# Nanobody substitutions against a LysR substrate-binding domain

The target is a LysR substrate-binding domain-containing protein from Phyllobacteriaceae.

Target sequence: MVDLIGEHYDVALRVGPLSDSSLIAQKISTQKIVFVASPDFCQKFGTPRSINEIKDCPSVTQVSGEWGRTHQFNHHGATIHFDVPEHLTMNSARAVKNACLTGYGYSLLPDFMVDKDIREGRLVRLLPDLEPVEQPIYAFYAQRRHMPQKMRVFVDFLREAFGS

Starting nanobody, numbered sequentially along the chain: QVQLQESGGGLVQAGGSLRLSCAASERLDDDYVVGWFRQAPGREREFLAQIRWSNGKTYYAESVKDRTTISRDNAKNTVYLEMNNLNADDTGIYFCAALDLLSFLGEGLTLYWGQGTQVTVSS

In silico complex, binder last:
């Protein structure tokens, strides 16, 4: 028997409302998607002040389906939809973040990935008047008889890791 | 792919202390969390402590928090676990693990485990 703790956990993380009730899911954290770019991007392309202006700027996006390209924001009580244009696409969130840091384009990234970069001035939050919708992050795993303690310990580890 | 190597295990007298090291093969960045776990013979692996690379924030299991310290050394790319006032129940294999917080996107979570280091507490 392969020890799930000893190699890779058979766990998936998902964002947003749950649609499949056949999996065991536990909420581990929340996130907000924010517009970010480097100061160098802003110098080269201008600092966009609206959805219409940012659409004309180059974007860096991830091809992963879990993040999607459509994001929702609240602005003065109204819900705003933004479909991220595909200018440069990459296979991982880490690659997207690195491209943003180098000034290649703007992106929409989870706040926990960029909070330090924003505080330290390597990234600038764009369109700050658009309030991102807070989204839950769930840990999903297959139901197993007699495995809940191992999974519980791992989920608790994840909850604390993301909550920091 | 991150590879982890624990060291510092061995025989320790009861009432004594341990200091374990976990060296990573690649430089860890701000999106990693490193944790320590242990597994006593015949028991399931249990969480001990974790540290967030970006800000150094720590979290400890309640059972060990009063005698345990986790820390990091960015220059050496290493995480440490110190535990004092050891007793026989602390005997087991100690593992470090690194979690890439960004790995959850679309592929499921990736947690890299070390091979473990044996700690034996004698009376």
């Amino acid at each position: 028997m392969v020890d799930l703790i000893g190699e890779h956990y058979d766990v998936a993380l998902r964002v947003g409302p749950l649609s499949d009730s056949s999996l065991i899911a536990q909420k581990i954290s929340t996130q907000k998607i924010v517009f970010v770019a480097s100061p160098d991007f802003c110098q080269k392309f201008g600092t966009p002040r609206s959805i219409n202006e940012i659409k004309d700027c180059p974007s860096v996006t991830q091809v992963s389906g879990e993040w999607g390209r459509t994001h929702q924001f609240n602005h003065h009580g109204a819900t705003i939809h933004f479909d991220v244009p595909e200018h440069l696409t990459m296979n991982s969130a880490r690659a997207v973040k690195n491209a943003c840091l180098t000034g290649y384009g703007y992106s929409l990234l989870p706040d926990f990935m960029v909070d330090k970069d924003i505080r330290e001035g390597r990234l600038v939050r764009l369109l700050p008047d658009l309030e991102p919708v807070e989204q839950p992050i769930y840990a999903f795993y297959a139901q197993r008889r007699h495995m809940p303690q191992k999974m519980r310990v791992f989920v608790d580890f994840l909850r604390e890791a993301f909550g920091s | 792919q991150v590879q982890l190597q624990e060291s510092g295990g061995g025989l320790v007298q009861a009432g004594g202390s341990l200091r374990l090291s976990c060296a990573a093969s690649e430089r860890l960045d701000d999106d990693y969390v490193v944790g320590w776990f242990r597994q006593a013979p015949g028991r399931e692996r249990e969480f001990l402590a974790q540290i967030r690379w970006s800000n150094g924030k720590t979290y400890y299991a309640e059972s060990v928090k009063d005698r345990t310290t986790i820390s990091r050394d960015n220059a050496k790319n290493t995480v440490y676990l110190e535990m004092n006032n050891l007793n026989a129940d602390d005997t087991g294999i100690y593992f470090c693990a690194a979690l890439d917080l960004l790995s959850f996107l679309g592929e499921g979570l990736t947690l890299y485990w070390g091979q473990g280091t044996q700690v034996t507490v004698s009376s």

All structures and binding effects here are computed predictions, not experimental measurements.

## CDR3 around target Arg94 and Trp67

The first mutant combines Asp100Glu, Gly106Asp and Leu111Ser in the binder's CDR3. At the start, Asp100 forms a salt bridge with target Arg94, Gly106 grazes target Glu66, and Leu111 rests against target Phe154 and Phe157. The combination is predicted to diminish binding and is dropped. No reliable pose emerges. Losing leucine's nonpolar contacts may contribute, but the three effects cannot be separated.

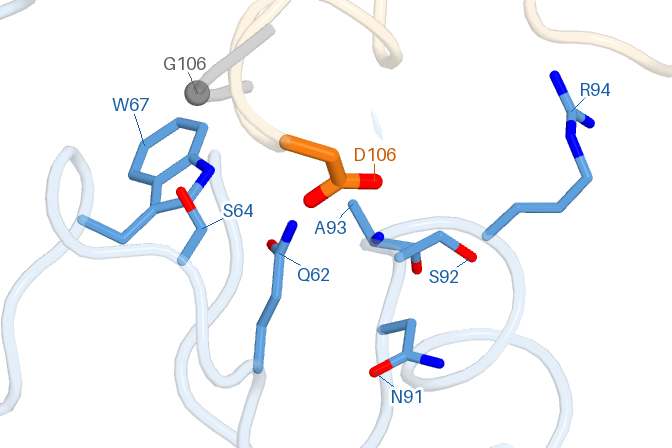
Gly106Asp overlaid on the earlier pose near target Trp67, Ala93 and Arg94, with the old side chain gray, the new one orange and target residues blue. Each close-up shows one of several predicted models, with close polar atoms joined by dashes; the text goes by what most predictions agree on, which may be fewer bonds.

Asp100Asn alone replaces the acidic partner of target Arg94 with an amide of similar size. This is predicted to diminish binding, so the starting design remains the running best. The mutant cannot be placed with confidence, but the result suggests that the negative charge matters.

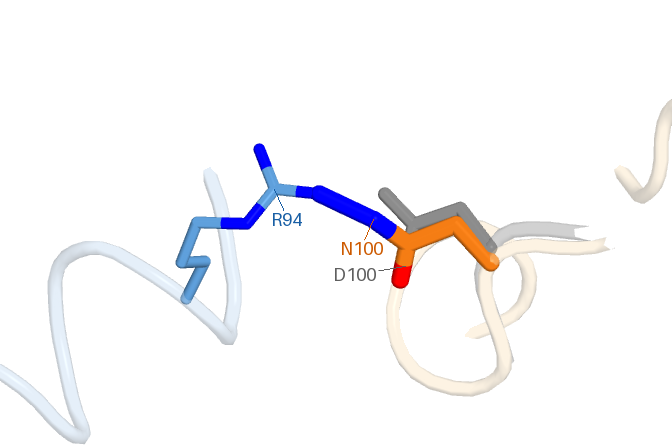
Asp100Asn beside target Arg94.

Leu105Gly removes a side chain that lies against target Trp67 and Ala93. The substitution is predicted to boost binding and becomes part of the running best. Gly105 only brushes target Gln62, so direct contacts do not explain the gain. Glycine's small size and flexible backbone may let CDR3 settle more comfortably.

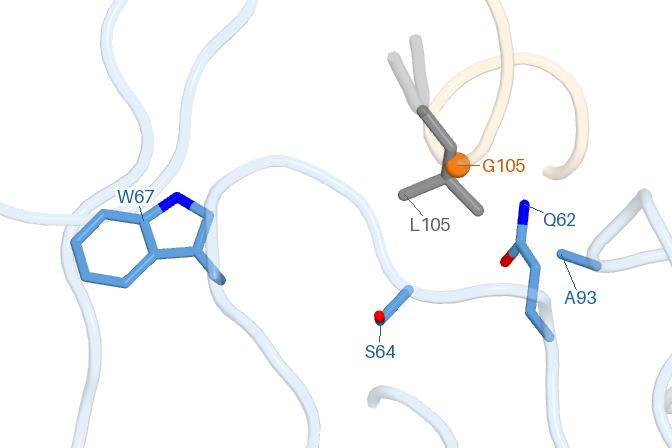
Leu105Gly with target Gln62, Ser64, Trp67 and Ala93.

## The hydrophobic pocket and its charged surroundings

Phe104Lys changes a CDR3 ring that sits among target Leu13, Val15, Phe112, Met113, Ile137 and Phe162. Predicted binding diminishes sharply, and phenylalanine stays. There is no dependable pose to inspect, but burying a charge in this nonpolar pocket is probably costly.

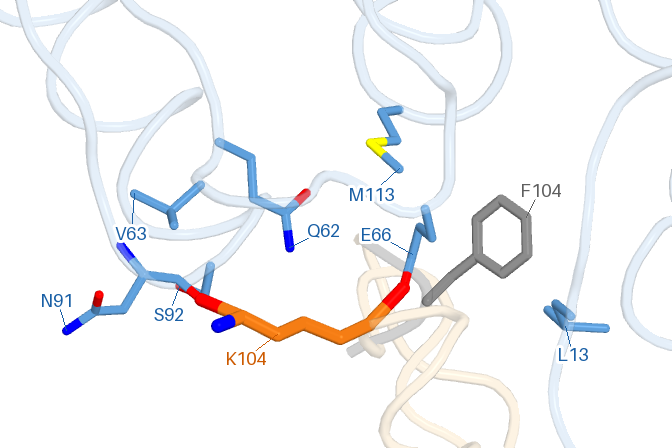
Phe104Lys with target Leu13, Gln62, Glu66 and Met113.

The next mutant carries Asp31Glu, Tyr59Asp and Gly108Thr. In the running best, Asp31 of CDR1 pairs with target Lys97, Tyr59 of CDR2 leans on target Glu160, and Gly108 of CDR3 just reaches target Met1. Together they are predicted to diminish binding, and none is kept. The pose is uncertain. Repulsion between Asp59 and target Glu160 is one possible cause, though it is not tested alone.

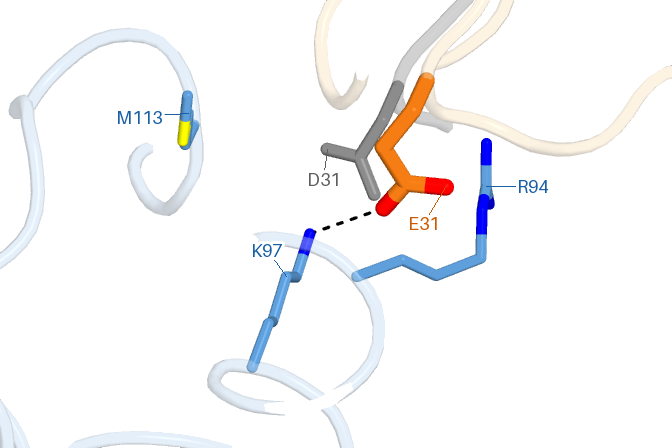
Asp31Glu near target Arg94, Lys97 and Met113.

Leu101Arg puts a long, charged side chain where a CDR3 leucine touches target Phe162. It is predicted to boost binding and joins Gly105 in the running best. Arg101 keeps that contact and also reaches target Phe112, suggesting that its length suits this aromatic surface. Other changes may contribute: binder Leu99 now meets target Phe162, and binder Arg52 moves its hydrogen bond from the backbone of target Phe112 to that of Glu160. Binder Asp30 loses a salt bridge with target Arg122.

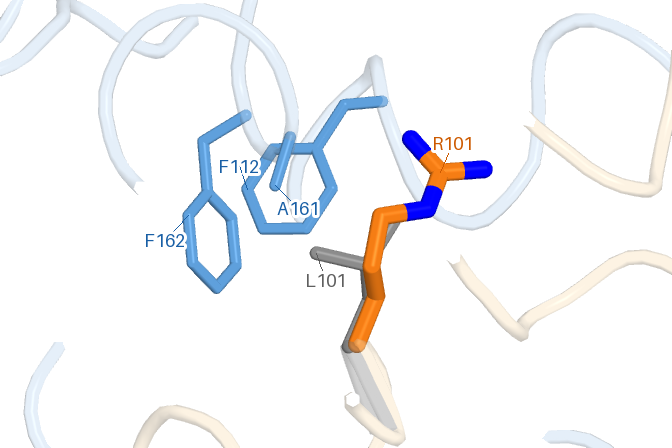
Leu101Arg with target Phe112, Ala161 and Phe162.

Asp29Thr and Tyr32Leu in CDR1 come together with Asp100Asn. Both aspartates form salt bridges with target Arg94, which Tyr32 only skims. This mutant is predicted to diminish binding greatly and is discarded. It yields no trustworthy pose. Removing two of the arginine's acidic partners is a likely cause, consistent with Asp100Asn alone, although the share of each CDR1 substitution is unknown.

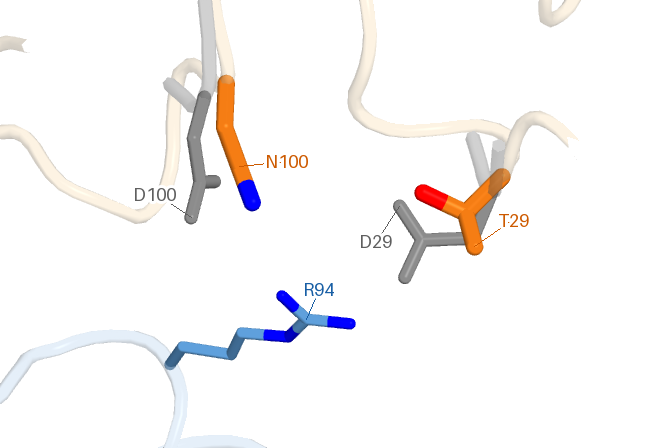
Asp100Asn and Asp29Thr around target Arg94.

Phe104Leu shrinks the side chain in the hydrophobic pocket, where the ring now also touches target Trp67. Predicted binding is essentially unchanged, and the running best keeps phenylalanine. Leu104 holds on to target Leu13, Phe112, Ile137 and Phe162 but gives up Val15, Trp67 and Met113. The pocket apparently does not require an aromatic ring.

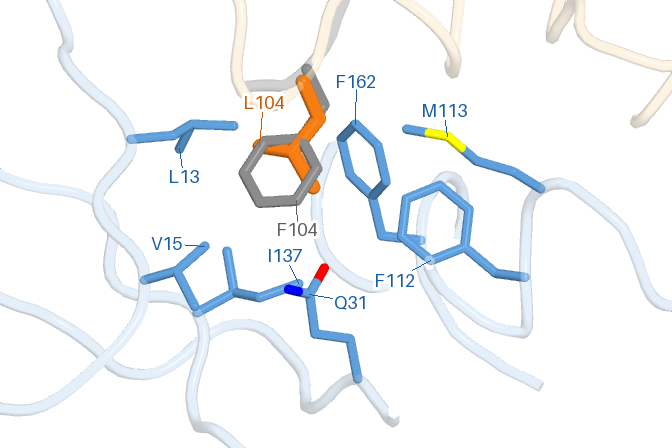
Phe104Leu among target Leu13, Val15, Phe112, Ile137 and Phe162.

## The target helix bearing Phe157 and Glu160

Tyr59Lys replaces the CDR2 ring lying against target Glu160. The change is predicted to diminish binding, so tyrosine is retained. Lys59 still touches the glutamate but forms no salt bridge, despite their opposite charges. A broad, rigid ring may offer a better packing surface than a flexible chain.

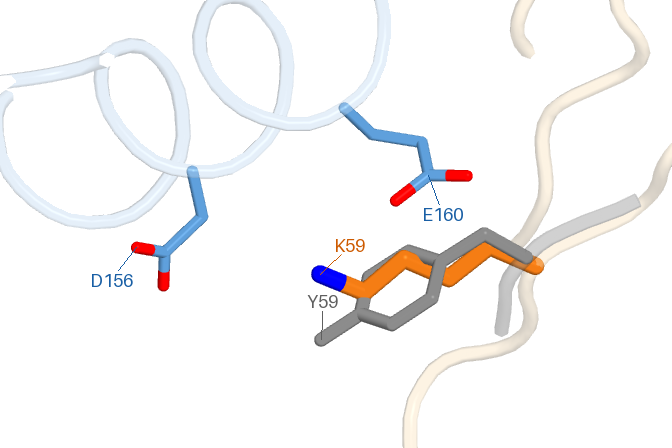
Tyr59Lys near target Asp156 and Glu160.

Leu111Phe enlarges a CDR3 residue that contacts target Val2, Phe154 and Phe157. Binding is predicted to stay about level, and the substitution is not adopted. Phe111 keeps target Phe157 and trades the other two for Leu4. Binder Gln50 and Glu107 also gain hydrogen bonds to the target backbone, so gains and losses may roughly cancel.

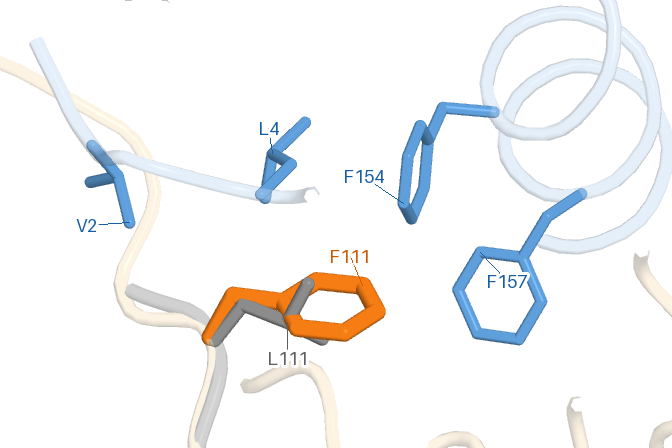
Leu111Phe with target Val2, Leu4, Phe154 and Phe157.

## CDR3 along the target strand from Leu13 to Val15

Leu102Ala, Phe104Ala and Leu109Gly trim three CDR3 side chains at once. Leu102 contacts target Arg94, Lys97 and Met113, while Phe104 fills the pocket. Leu109 touches target Val2, Leu13 and Phe162 and shares a backbone hydrogen bond with target Met1. The mutant is predicted to boost binding, and all three substitutions enter the running best.

Ala102 keeps target Met113, and Gly109 makes no persistent contact. Ala104 touches target Leu13 and forms a backbone-to-backbone hydrogen bond with target Val15. Binder framework residues Glu44 and Arg45 gain hydrogen bonds to target Tyr9, while some packing is lost elsewhere. A slimmer loop may approach the strand more closely, but this mutant alone cannot assign the credit.

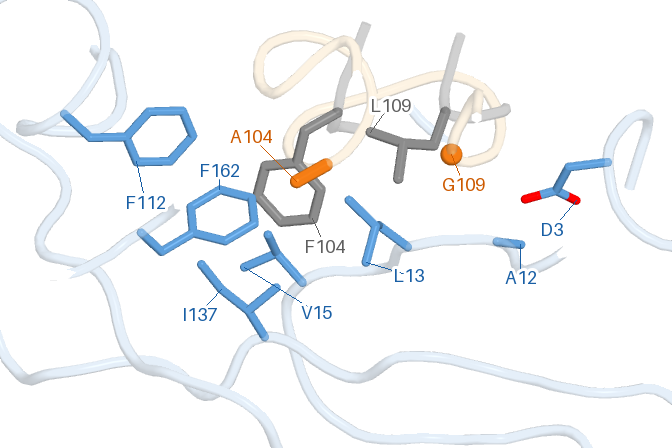
Phe104Ala and Leu109Gly with target Leu13, Val15, Phe112 and Phe162.

Val34Ile, Tyr59Lys and Ser103Ile alter one residue in each CDR. Val34 and Ser103 make only glancing contact with target Phe157 and Leu13, respectively, and Tyr59 rests on target Glu160. The set is predicted to diminish binding and is left behind.

Ile34 has no lasting contact, Lys59 stays against the glutamate, and Ile103 meets target Leu13 and Val15 while its backbone bonds to target Gln31. The pose shifts, breaking the salt bridge from binder Asp31 to target Lys97 and the hydrogen bond from binder Glu44 to target Tyr9. Both this shift and Lys59, already unfavorable alone, may outweigh the added contacts.

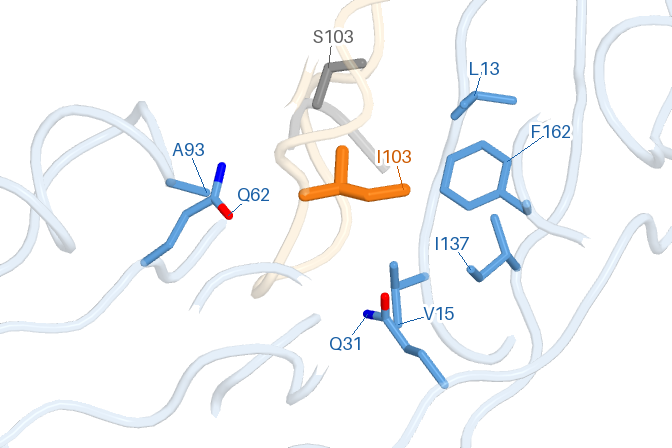
Ser103Ile near target Leu13, Val15 and Gln31, with the old binder overlaid on the new pose.

Another mutant joins Tyr59Ile, Asp100Ser and Ser103Arg. Beforehand, Tyr59 contacts target Glu160, Asp100 pairs with target Arg94, and Ser103 grazes target Leu13. Binding is predicted to diminish steeply, leaving the running best unchanged. No convincing pose is found. Removing an acid and adding a base in the loop near target Arg94 is plausibly unfavorable, and losing the tyrosine may add to the cost.

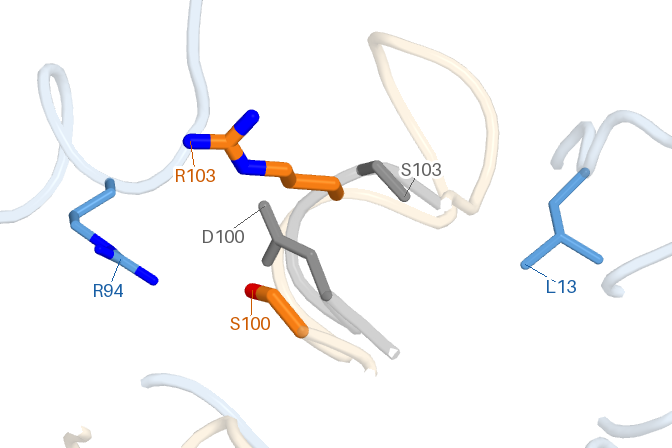
Ser103Arg and Asp100Ser with target Leu13 and Arg94.

Arg101Leu, Ala102Leu and Ala104Phe restore three starting residues. Arg101 lies against target Phe112, Ala161 and Phe162 and bonds to the Ala161 backbone. Ala102 touches target Met113, and Ala104 engages target Leu13 and Val15. The reversion is predicted to diminish binding by a wide margin and is not kept.

Leu101 lacks the arginine's hydrogen bond and its contact with target Phe112, and Leu102 again reaches target Arg94 and Lys97. Phe104 refills the pocket without the backbone bond to target Val15, and binder Glu44 and Arg45 lose their bonds to target Tyr9. The extra nonpolar contact seems not to repay these losses.

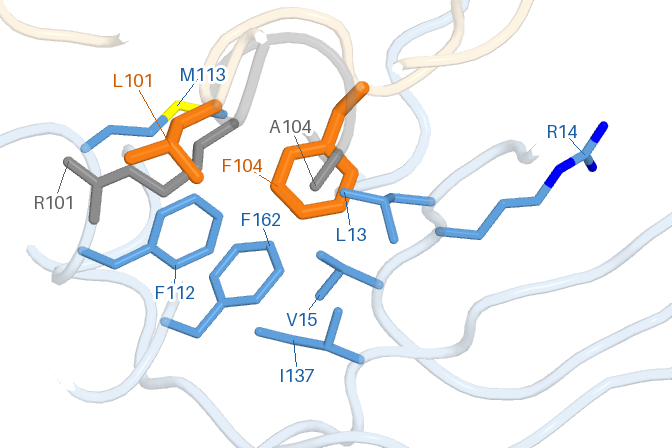
Ala104Phe and Arg101Leu among target Leu13, Val15, Phe112 and Phe162.

Ala102Leu by itself enlarges the residue touching target Met113. It is predicted to diminish binding, so alanine stays. Leu102 adds contacts with target Arg94 and Lys97, but binder Ala104 loses its backbone bond to target Val15, and binder Arg101 no longer rests on target Ala161. Bulk at position 102 probably displaces its neighbors in this version of the loop.

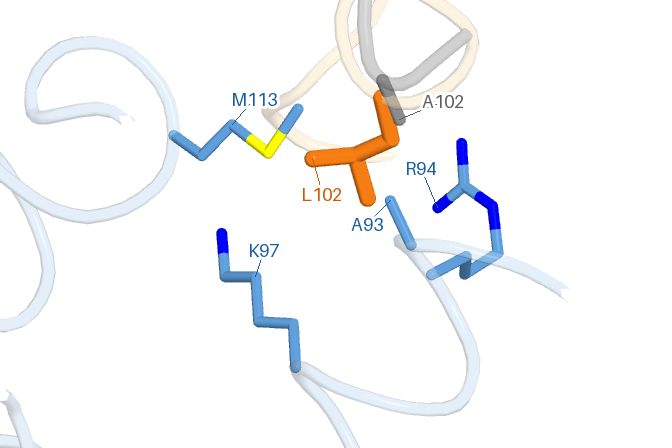
Ala102Leu with target Ala93, Arg94, Lys97 and Met113.

## The whole interface

The best design overall carries Leu101Arg, Leu102Ala, Phe104Ala, Leu105Gly and Leu109Gly. Together these are predicted to boost binding greatly over the start, with moderate confidence in the modelled interface.

Final sequence: QVQLQESGGGLVQAGGSLRLSCAASERLDDDYVVGWFRQAPGREREFLAQIRWSNGKTYYAESVKDRTTISRDNAKNTVYLEMNNLNADDTGIYFCAALDRASAGGEGGTLYWGQGTQVTVSS

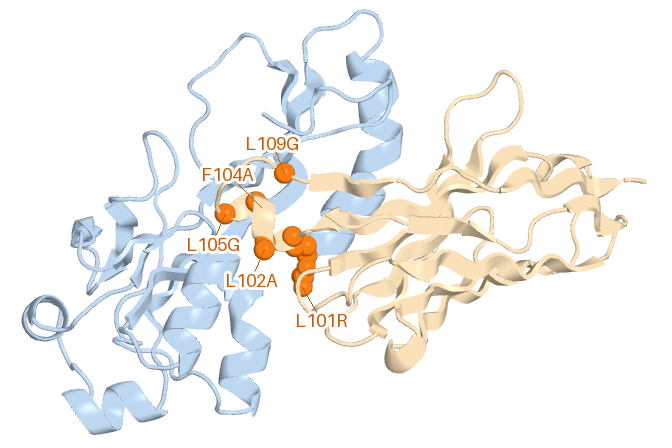
The final complex, with the target pale blue, the binder pale orange and side chains that differ from the start as orange spheres.

The predictions favor aspartates at binder positions 29, 30, 31 and 100, facing target Arg94, Lys97 and Lys116, with the clearest evidence for Asp100. Nonpolar binder residues Phe37, Phe47, Leu99 and Leu111 cover the target helix around Phe157. Tyrosine suits position 59 beside target Glu160, and arginine suits position 101 beside target Phe112 and Phe162.

In CDR3, the predictions favor alanine at 102 and glycine at 105. Ala104 and Gly109 are supported only in combination with other substitutions, in a slim loop that bonds to the backbone of target Val15. They argue against neutralizing Asp100, placing lysine at 59 or 104, and adding loop bulk at the expense of that backbone hydrogen bond.